An aspartate on the first helix of the hydrogenase maturation factor HypA stood out in this site: three consecutive residues of the starting nanobody's CDR2 met it. CDR1 lay against the same helix, while CDR3 paired with a nearby target strand.

Target: MHEYSIVASLIDLCEKEAKKHDAKAIKRLEIRVGRLSGIEIHFLEQCFDTFKEETICHDATLVVELCEVVLLCTSCHEQSVVSENHFICPKCHSEDVSMIGGQELHVKSIEIIEDVR

Starting binder: QLQLVESGGGLVQPGGSLRLSCEASGSTSSILLSAWYRQAPGKQRELVAWITSTGRTYYADSVKGRFTISRDNAKNTVYLQMNSLRPEDTAIYYCAADTIRNYLFVTHWGKGTPVTVSS

A model of the two together, with the target as the first chain:
């Protein structure tokens, strides 16, 4: 399951960031996931809840921002959000389009709980 | 670029052992997790084991107690020690590495090494 390794990698990144900042725990992890990334978001969230136990992410919330498919038409230069996997410009009907959004897998933010001294 | 090369596959009798190696070259410092996957004919690719850059490990239930994943950082190599092999372990084994660089998550794959367990 690819989602298992994604979650483990995210937790590994959080552990490195916590060490870098002397953080006590991770509060929140926000990621951006494209609609066409091939990632099953509900399964990803379940994997995170399973694997975060006994890690610095034990009390963390995973927040997933779903990114829509965005086409750039190279004929009319318009950008369009499309809800279907149909790669035609909805404004001028050109097939000369590039997908510029919808395949994201990005870490947007990591919120830490600092060590209280 | 990151490149992964598997080795160590082959033919072995049931109950035997093999050790797979995955040597990484290129941007190896960006690796957060290294994994072994396998794909038997007619089946979907499945996770076997992973090891994170901080040393956490995971094993699929079907291989727990028989397989061990380990890492040699000096050689940029990840190993899968496979003991007590069974015919159902027959598959192509793929090395994978997860990276995050400039906030972008990317998984890199090797070409695979075949393992056949048969009498």
């Amino acid at each position: 399951m690819h989602e298992y390794s994604i979650v483990a990698s995210l937790i590994d990144l959080c552990e490195k960031e916590a060490k870098k900042h002397d953080a006590k725990a991770i509060k929140r992890l926000e990621i951006r996931v494209g609609r066409l990334s091939g990632i099953e978001i509900h399964f990803l969230e379940q994997c995170f809840d399973t694997f975060k136990e006994e890690t610095i992410c034990h009390d963390a919330t995973l927040v997933v921002e779903l990114c829509e498919v965005v086409l750039l038409c190279t004929s009319c230069h318009e950008q369009s959000v499309v809800s279907e996997n149909h790669f035609i410009c909805p404004k001028c009907h050109s097939e000369d389009v590039s997908m510029i959004g919808g395949q994201e897998l990005h870490v947007k933010s990591i919120e830490i709980i600092e060590d209280v001294r | 670029q990151l490149q992964l090369v598997e080795s160590g596959g082959g033919l072995v009798q049931p109950g035997g052992s093999l050790r797979l190696s995955c040597e990484a070259s290129g941007s190896t410092s960006s690796i957060l997790l290294s994994a072994w996957y396998r794909q038997a004919p007619g089946k979907q690719r499945e996770l076997v084991a992973w090891i994170t850059s901080t040393g956490r490990t995971y094993y699929a239930d079907s291989v727990k107690g028989r397989f061990t994943i380990s890492r040699d950082n000096a050689k940029n190599t990840v190993y899968l020690q496979m003991n007590s092999l069974r015919p159902e372990d027959t598959a192509i084994y793929y090395c994978a590495a997860d990276t995050i660089r400039n906030y972008l998550f990317v998984t890199h794959w090797g070409k695979g090494t075949p393992v056949t367990v048969s009498s």

All structures and outcomes came from computational prediction, with no assay behind them. Numbering runs sequentially along each chain, without an antibody scheme. Each variant was built on and compared with the best design so far, called the reference.

Ser53→Gly removed a CDR2 hydroxyl that hydrogen-bonded to that aspartate, target Asp12, and to target Lys16. Predicted binding diminished. Gly53 kept only the backbone bond to Asp12, so the lost bonds may have mattered here, although contacts also shifted elsewhere.

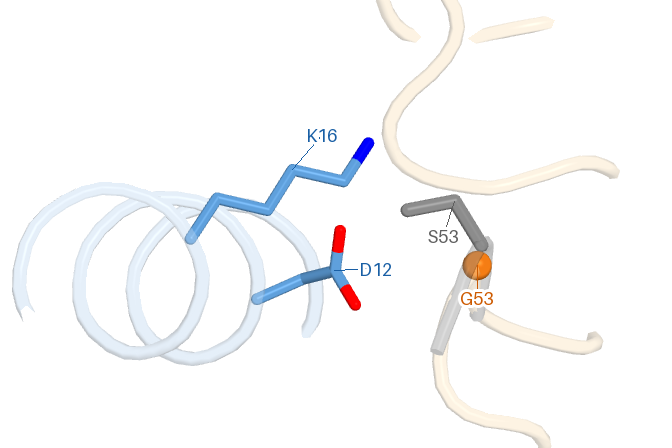
Ser53→Gly beside target Asp12 and Lys16, with the old side chain gray, the new residue orange and target residues blue. The close-ups each come from a single predicted structure, whose polar contacts are dashed; the description keeps to bonds found in a majority of the models.

Phe105→Ser replaced a CDR3 residue that rested against target Ile6, Ser9 and Leu105 and paired with that leucine's backbone. In modelled binding, the variant fell far short of the reference. It could not be placed reliably, suggesting that this groove between helix and strand needed a hydrophobic side chain.

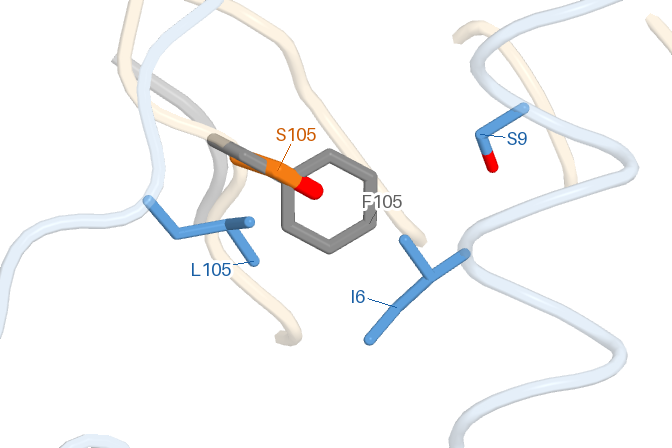
Phe105→Ser laid onto the earlier design's pose, with target Ile6, Ser9 and Leu105.

Arg56→Ala shortened a CDR2 side chain that formed a salt bridge with target Glu15 and touched target Thr55. Predicted affinity declined sharply. No dependable complex emerged, and losing the charge pair was a plausible cause.

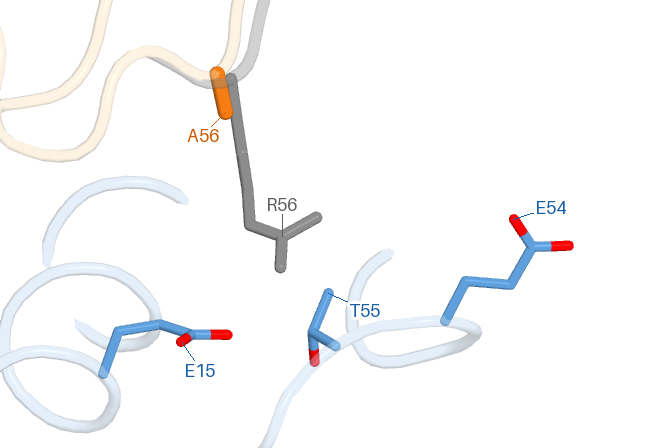
Arg56→Ala with target Glu15, Glu54 and Thr55.

Ile100→Leu moved the branch point of a CDR3 side chain lying against target Leu13. The computed advantage went to the reference. Leucine still reached Leu13, and although binder Thr107 lost touch with target His2, the contacts offered no clear explanation.

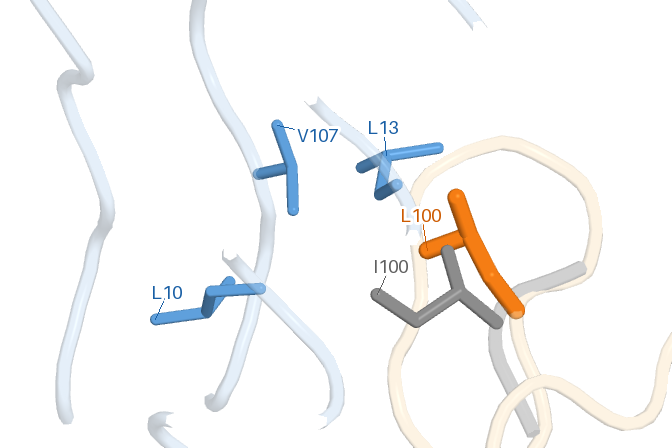
Ile100→Leu with target Leu10, Leu13 and Val107.

Ser53→Glu put an acid in place of the serine bonded to target Asp12 and Lys16. The change was predicted to make the binder far less potent. Its placement became uncertain, perhaps because glutamate crowded Asp12 and repelled its negative charge.

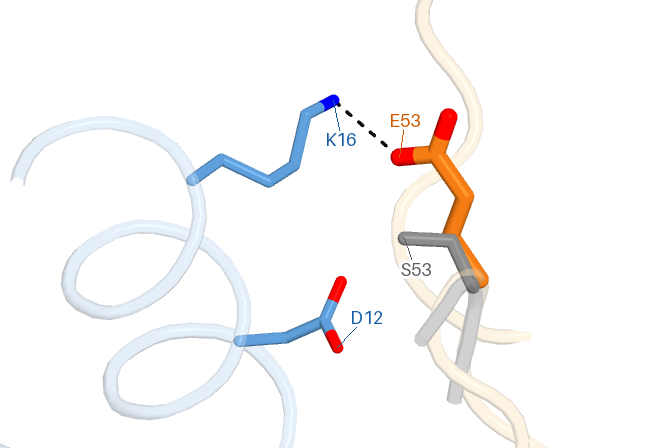
Ser53→Glu with target Asp12 and Lys16.

Leu104→Glu altered a CDR3 residue that only grazed target Leu105 and His106. Modelled binding was enhanced, and this variant became the reference. Glu104 settled against His106, which may have steadied the strand pairing. Elsewhere, binder Leu32, Tyr37 and Leu47 lost their respective contacts with target Lys16, Ser5 and Tyr4.

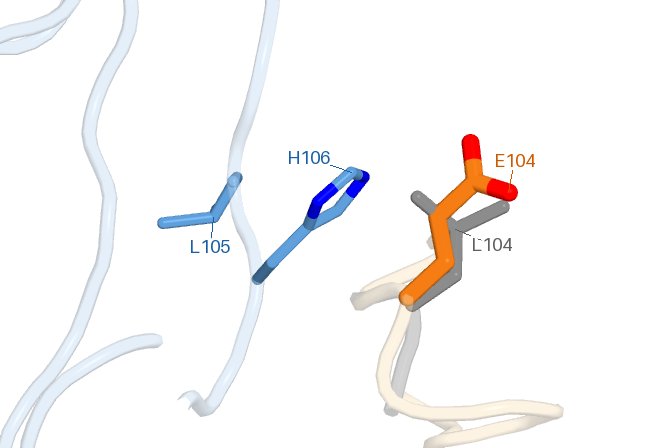
Leu104→Glu with target Leu105 and His106.

Ser53→Leu replaced the CDR2 serine, now bonded only to target Asp12. The variant was predicted to underperform the reference by a wide margin and had no reliable binding geometry. Since leucine is uncharged, bulk looked like the problem it shared with glutamate.

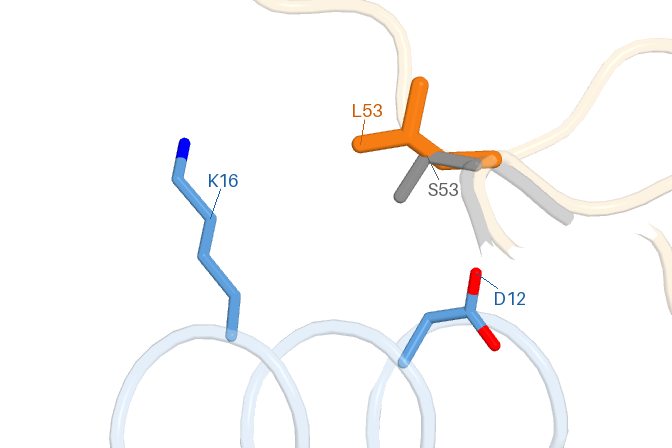
Ser53→Leu with target Asp12 and Lys16.

Leu32→Met and Leu33→Asn came together in CDR1, where the first leucine touched target Ser9, Asp12 and Leu13 and the second target Ser5 and Ala8. Computed affinity dropped steeply. Met32 kept its partners and added target Lys16, while Asn33 left Ala8, touched Ser9 and hydrogen-bonded to the Ser5 backbone. Burying a polar amide may have cost more than that bond repaid, but neither change was tested alone.

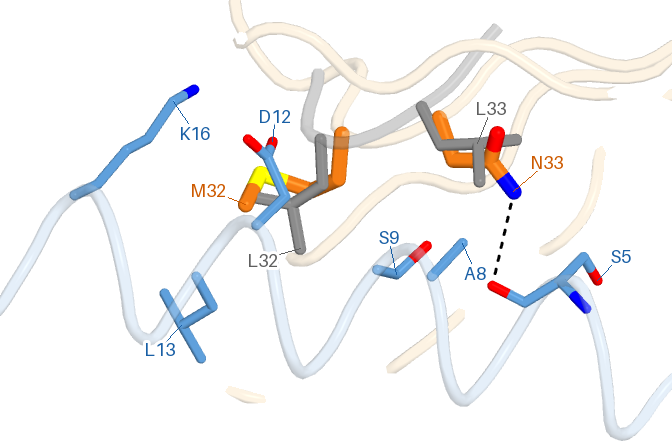
Leu32→Met and Leu33→Asn with target Ser5, Ala8, Ser9, Asp12, Leu13 and Lys16.

Leu32→Gln was paired with Trp50→Thr in CDR2. The leucine had touched target Ser9, Asp12 and Leu13, and the tryptophan target Ala8 and Phe51. Predicted binding was a tie, so the reference stayed. Gln32 retained Ser9 and Leu13, whereas Thr50 found no lasting partner. Contacts gained by binder Tyr37, Leu47 and Tyr58 may have compensated.

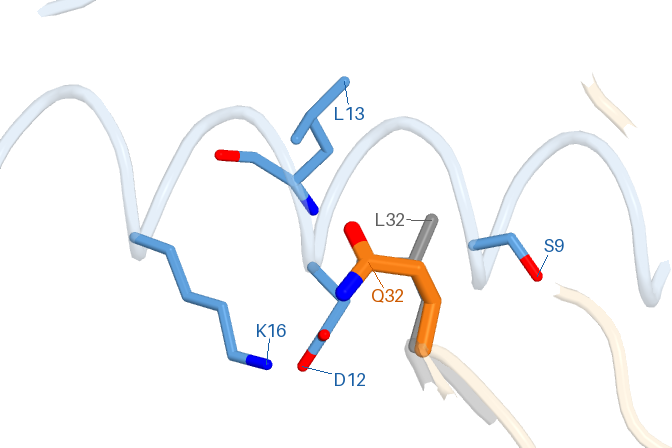
Leu32→Gln with target Ser9, Asp12, Leu13 and Lys16.

Tyr58→Trp enlarged a CDR2 ring that leaned on target Tyr4. The change was expected to make the binder more potent and was carried forward. Trp58 reached both Tyr4 and target Phe51, so the broader indole probably covered this aromatic patch more fully.

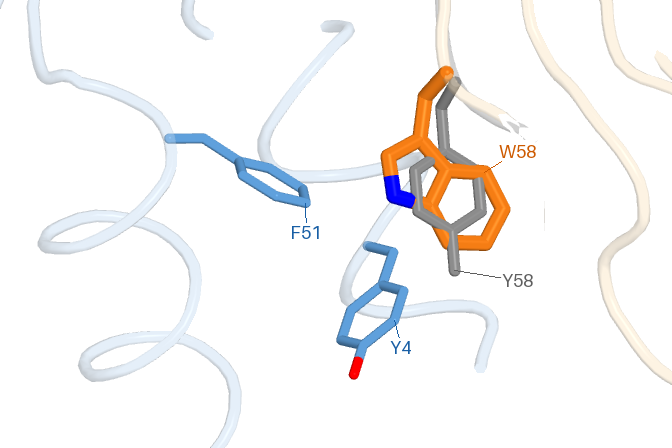
Tyr58→Trp with target Tyr4 and Phe51.

Leu32→Val shortened the CDR1 side chain then resting on target Ser9 and Leu13. Computed binding weakened. Valine touched target Ser9 and Asp12, apparently too short to reach the hydrophobic Leu13. Binder Asp98 also lost its bond to target Ser5, and binder Thr107 its contact with target His2.

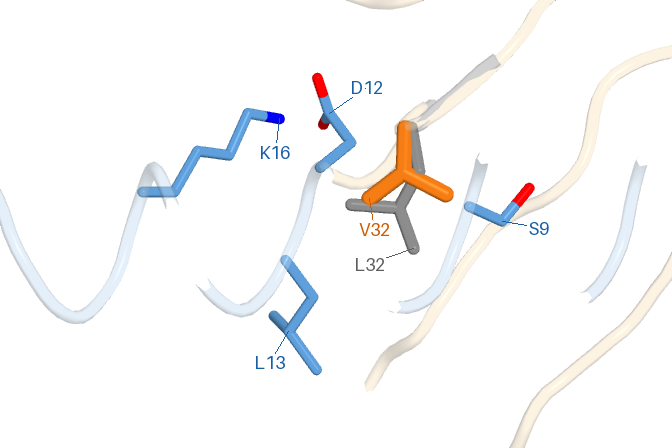
Leu32→Val with target Ser9, Asp12, Leu13 and Lys16.

Leu33→Trp introduced a large ring where leucine met target Ser5, Ala8 and Ser9. This variant trailed the reference badly in predicted binding, and no trustworthy complex was obtained. Such small target residues let a helix approach closely, probably leaving no room for an indole.

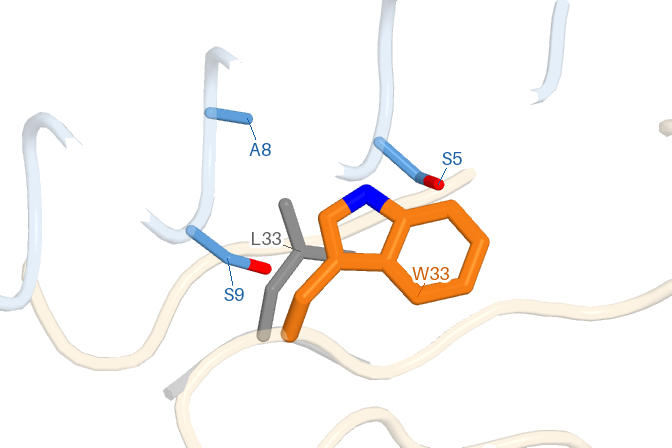
Leu33→Trp with target Ser5, Ala8 and Ser9.

Asp98→Ile and Phe105→Leu were combined in CDR3. The aspartate had hydrogen-bonded to target Ser5 and Ser9, and the phenylalanine had touched target Ile6, Ser9 and Leu105. Predicted affinity improved, and both changes entered the reference. Ile98 lay against target His2, Ser5, Ile6 and Ser9. Binder Leu105 kept the backbone pairing and contacted target Leu10 and Leu105, while binder Tyr37 and Thr107 gained hydrogen bonds to His2. Nonpolar packing may have suited the groove better than a partly buried charge, though the credit belonged to the pair.

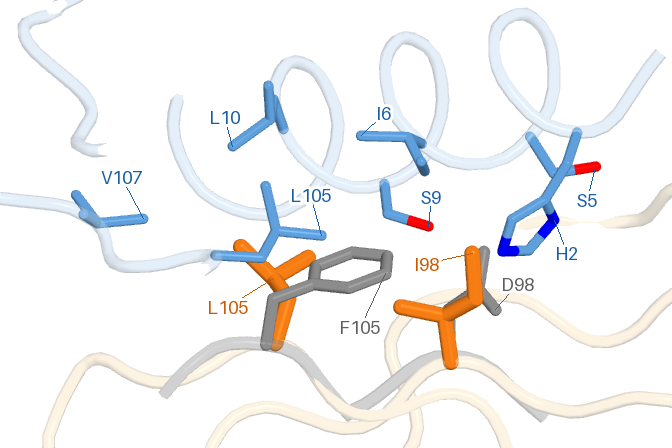
Asp98→Ile and Phe105→Leu with target His2, Ser5, Ile6, Ser9, Leu10, Leu105 and Val107.

Ile100→Phe and Tyr103→Leu changed one CDR3 residue touching target Leu13 and another paired with the backbone of target Val107. Neither variant nor reference had a clear computed advantage, and the changes were dropped. Phe100 reached both target residues, and Leu103 kept the pairing, which presumably needed no particular side chain.

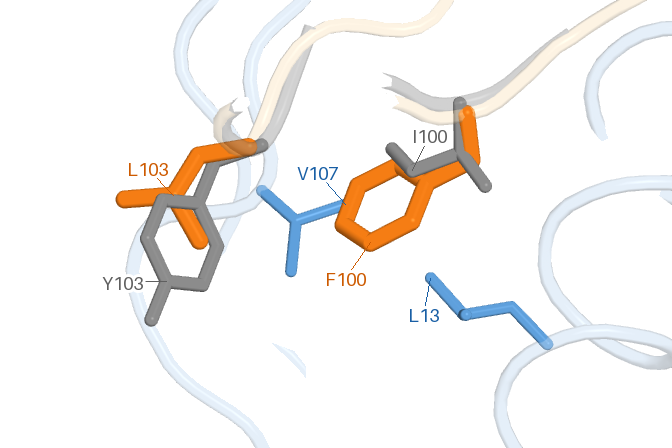
Ile100→Phe and Tyr103→Leu with target Leu13 and Val107.

Trp50→Ile and Ser53→Arg replaced the ring covering target Ser5, Ala8 and Phe51 and the serine bonded to target Asp12. The binder was predicted to be much less potent, and its position was unresolved. Arginine was the likelier culprit, given the earlier bulky replacements of Ser53, but this variant did not isolate it.

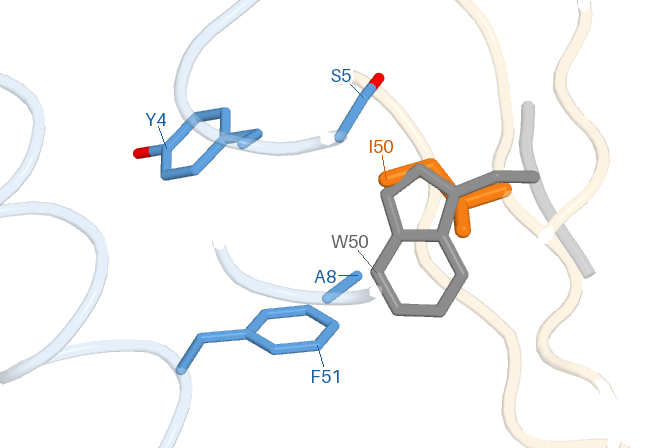
Trp50→Ile with target Tyr4, Ser5, Ala8 and Phe51.

Ile100→Val and Tyr103→Phe trimmed the residues that met target Leu13 and the target Val107 backbone, respectively. Modelled binding was preserved, leaving the reference in place. Both interactions survived, and Phe103 added packing against Val107 and a backbone hydrogen bond to target His106. These additions apparently counted for little.

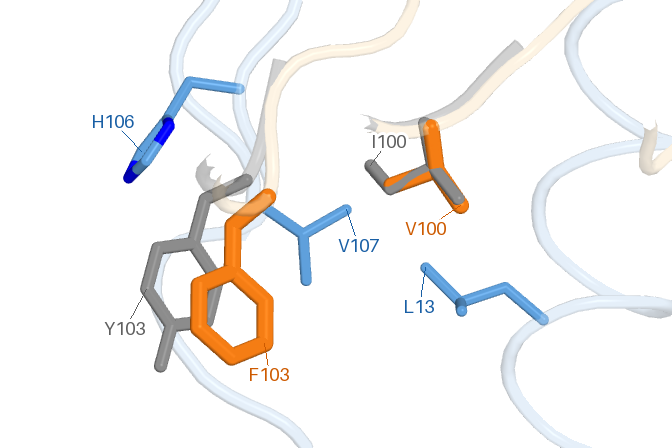
Ile100→Val and Tyr103→Phe with target Leu13, His106 and Val107.

Ser53→Gly returned alongside Tyr103→Asn, at positions bonded to target Asp12 and Val107, respectively. The variant roughly matched the reference in predicted binding and was not adopted. Both backbone bonds remained. Glycine may have cost less this time because the reference serine no longer bonded to target Lys16, although an offset from Asn103 was also possible.

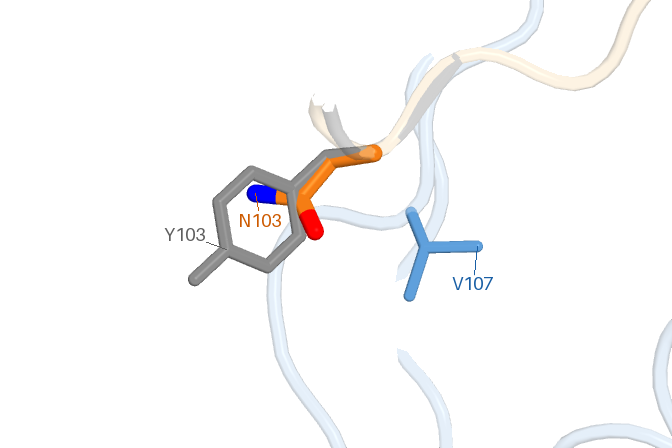
Tyr103→Asn with target Val107.

Glu104→Met removed the charge from the binder residue lying against target His106. Computed affinity held steady, and glutamate was retained. Methionine made the same contact, suggesting that the earlier gain over leucine owed more to a long, flexible side chain than to charge.

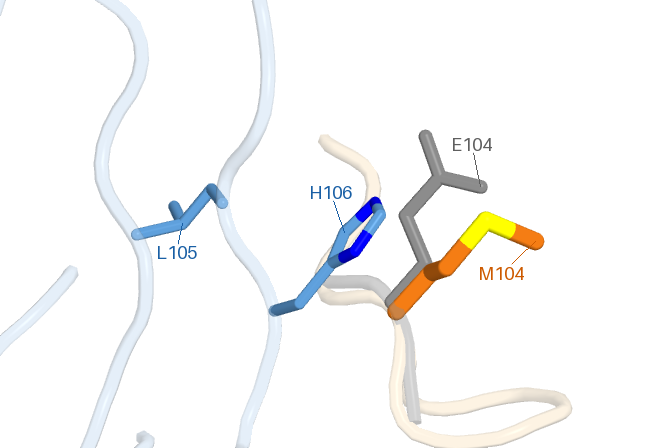
Glu104→Met with target Leu105 and His106.

Arg56→Gln and Trp58→Met replaced the arginine that engaged target Glu15 and Thr55 and the indole spanning target Tyr4 and Phe51. Predicted binding favored the reference. Neither new residue held a consistent contact, and binder Trp50 and Thr54 let go of Phe51 and Glu15, respectively. Losing the salt bridge, the aromatic packing or both probably loosened CDR2.

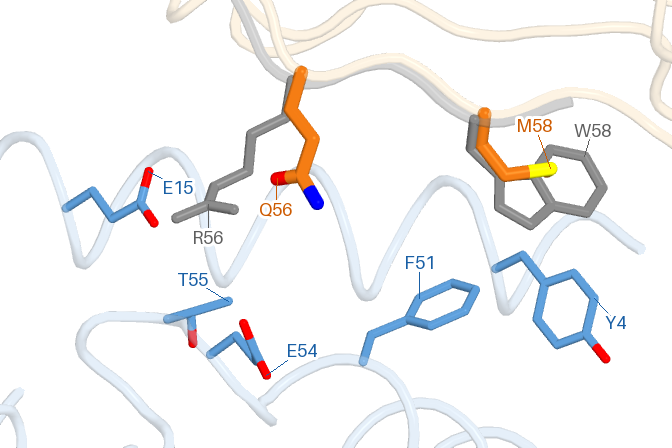
Arg56→Gln and Trp58→Met with target Tyr4, Glu15, Phe51, Glu54 and Thr55.

The best design carried Tyr58→Trp, Asp98→Ile, Leu104→Glu and Phe105→Leu. It had a confidently modelled interface and was predicted to bind far better than the starting nanobody.

Final binder: QLQLVESGGGLVQPGGSLRLSCEASGSTSSILLSAWYRQAPGKQRELVAWITSTGRTWYADSVKGRFTISRDNAKNTVYLQMNSLRPEDTAIYYCAAITIRNYELVTHWGKGTPVTVSS

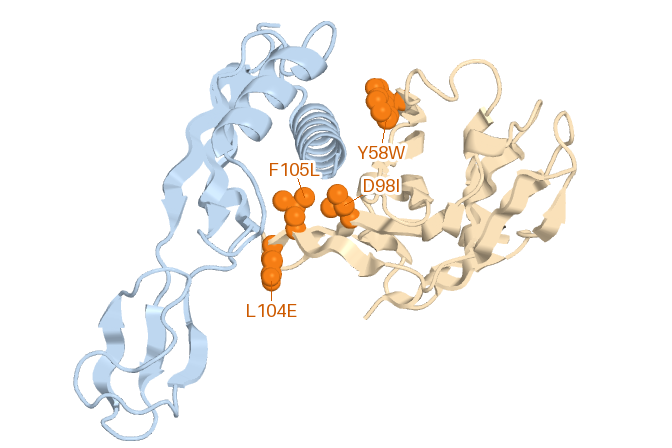
The final complex, with the target pale blue, the binder pale orange and side chains that differ from the start as orange spheres.

Overall, the predictions favored nonpolar cover for HypA's first helix: leucines at binder positions 32 and 33, Ile98 together with Leu105, and Ile100 against target Leu13. In CDR2, they favored a small residue at 53 beside target Asp12, Thr54 and Arg56 engaging target Glu15, and Trp58 across target Tyr4 and Phe51. Along the target strand, binder positions 103 and 105 supplied backbone pairing, with varied side chains tolerated at 103 in combined changes, while glutamate or methionine at 104 reached target His106.

The predictions disfavored bulk at binder position 53, tryptophan at 33, valine at 32, leucine at 100, serine at 105 and removal of the arginine at 56. Extra contacts alone were a poor guide, since several variants gained them with no predicted benefit.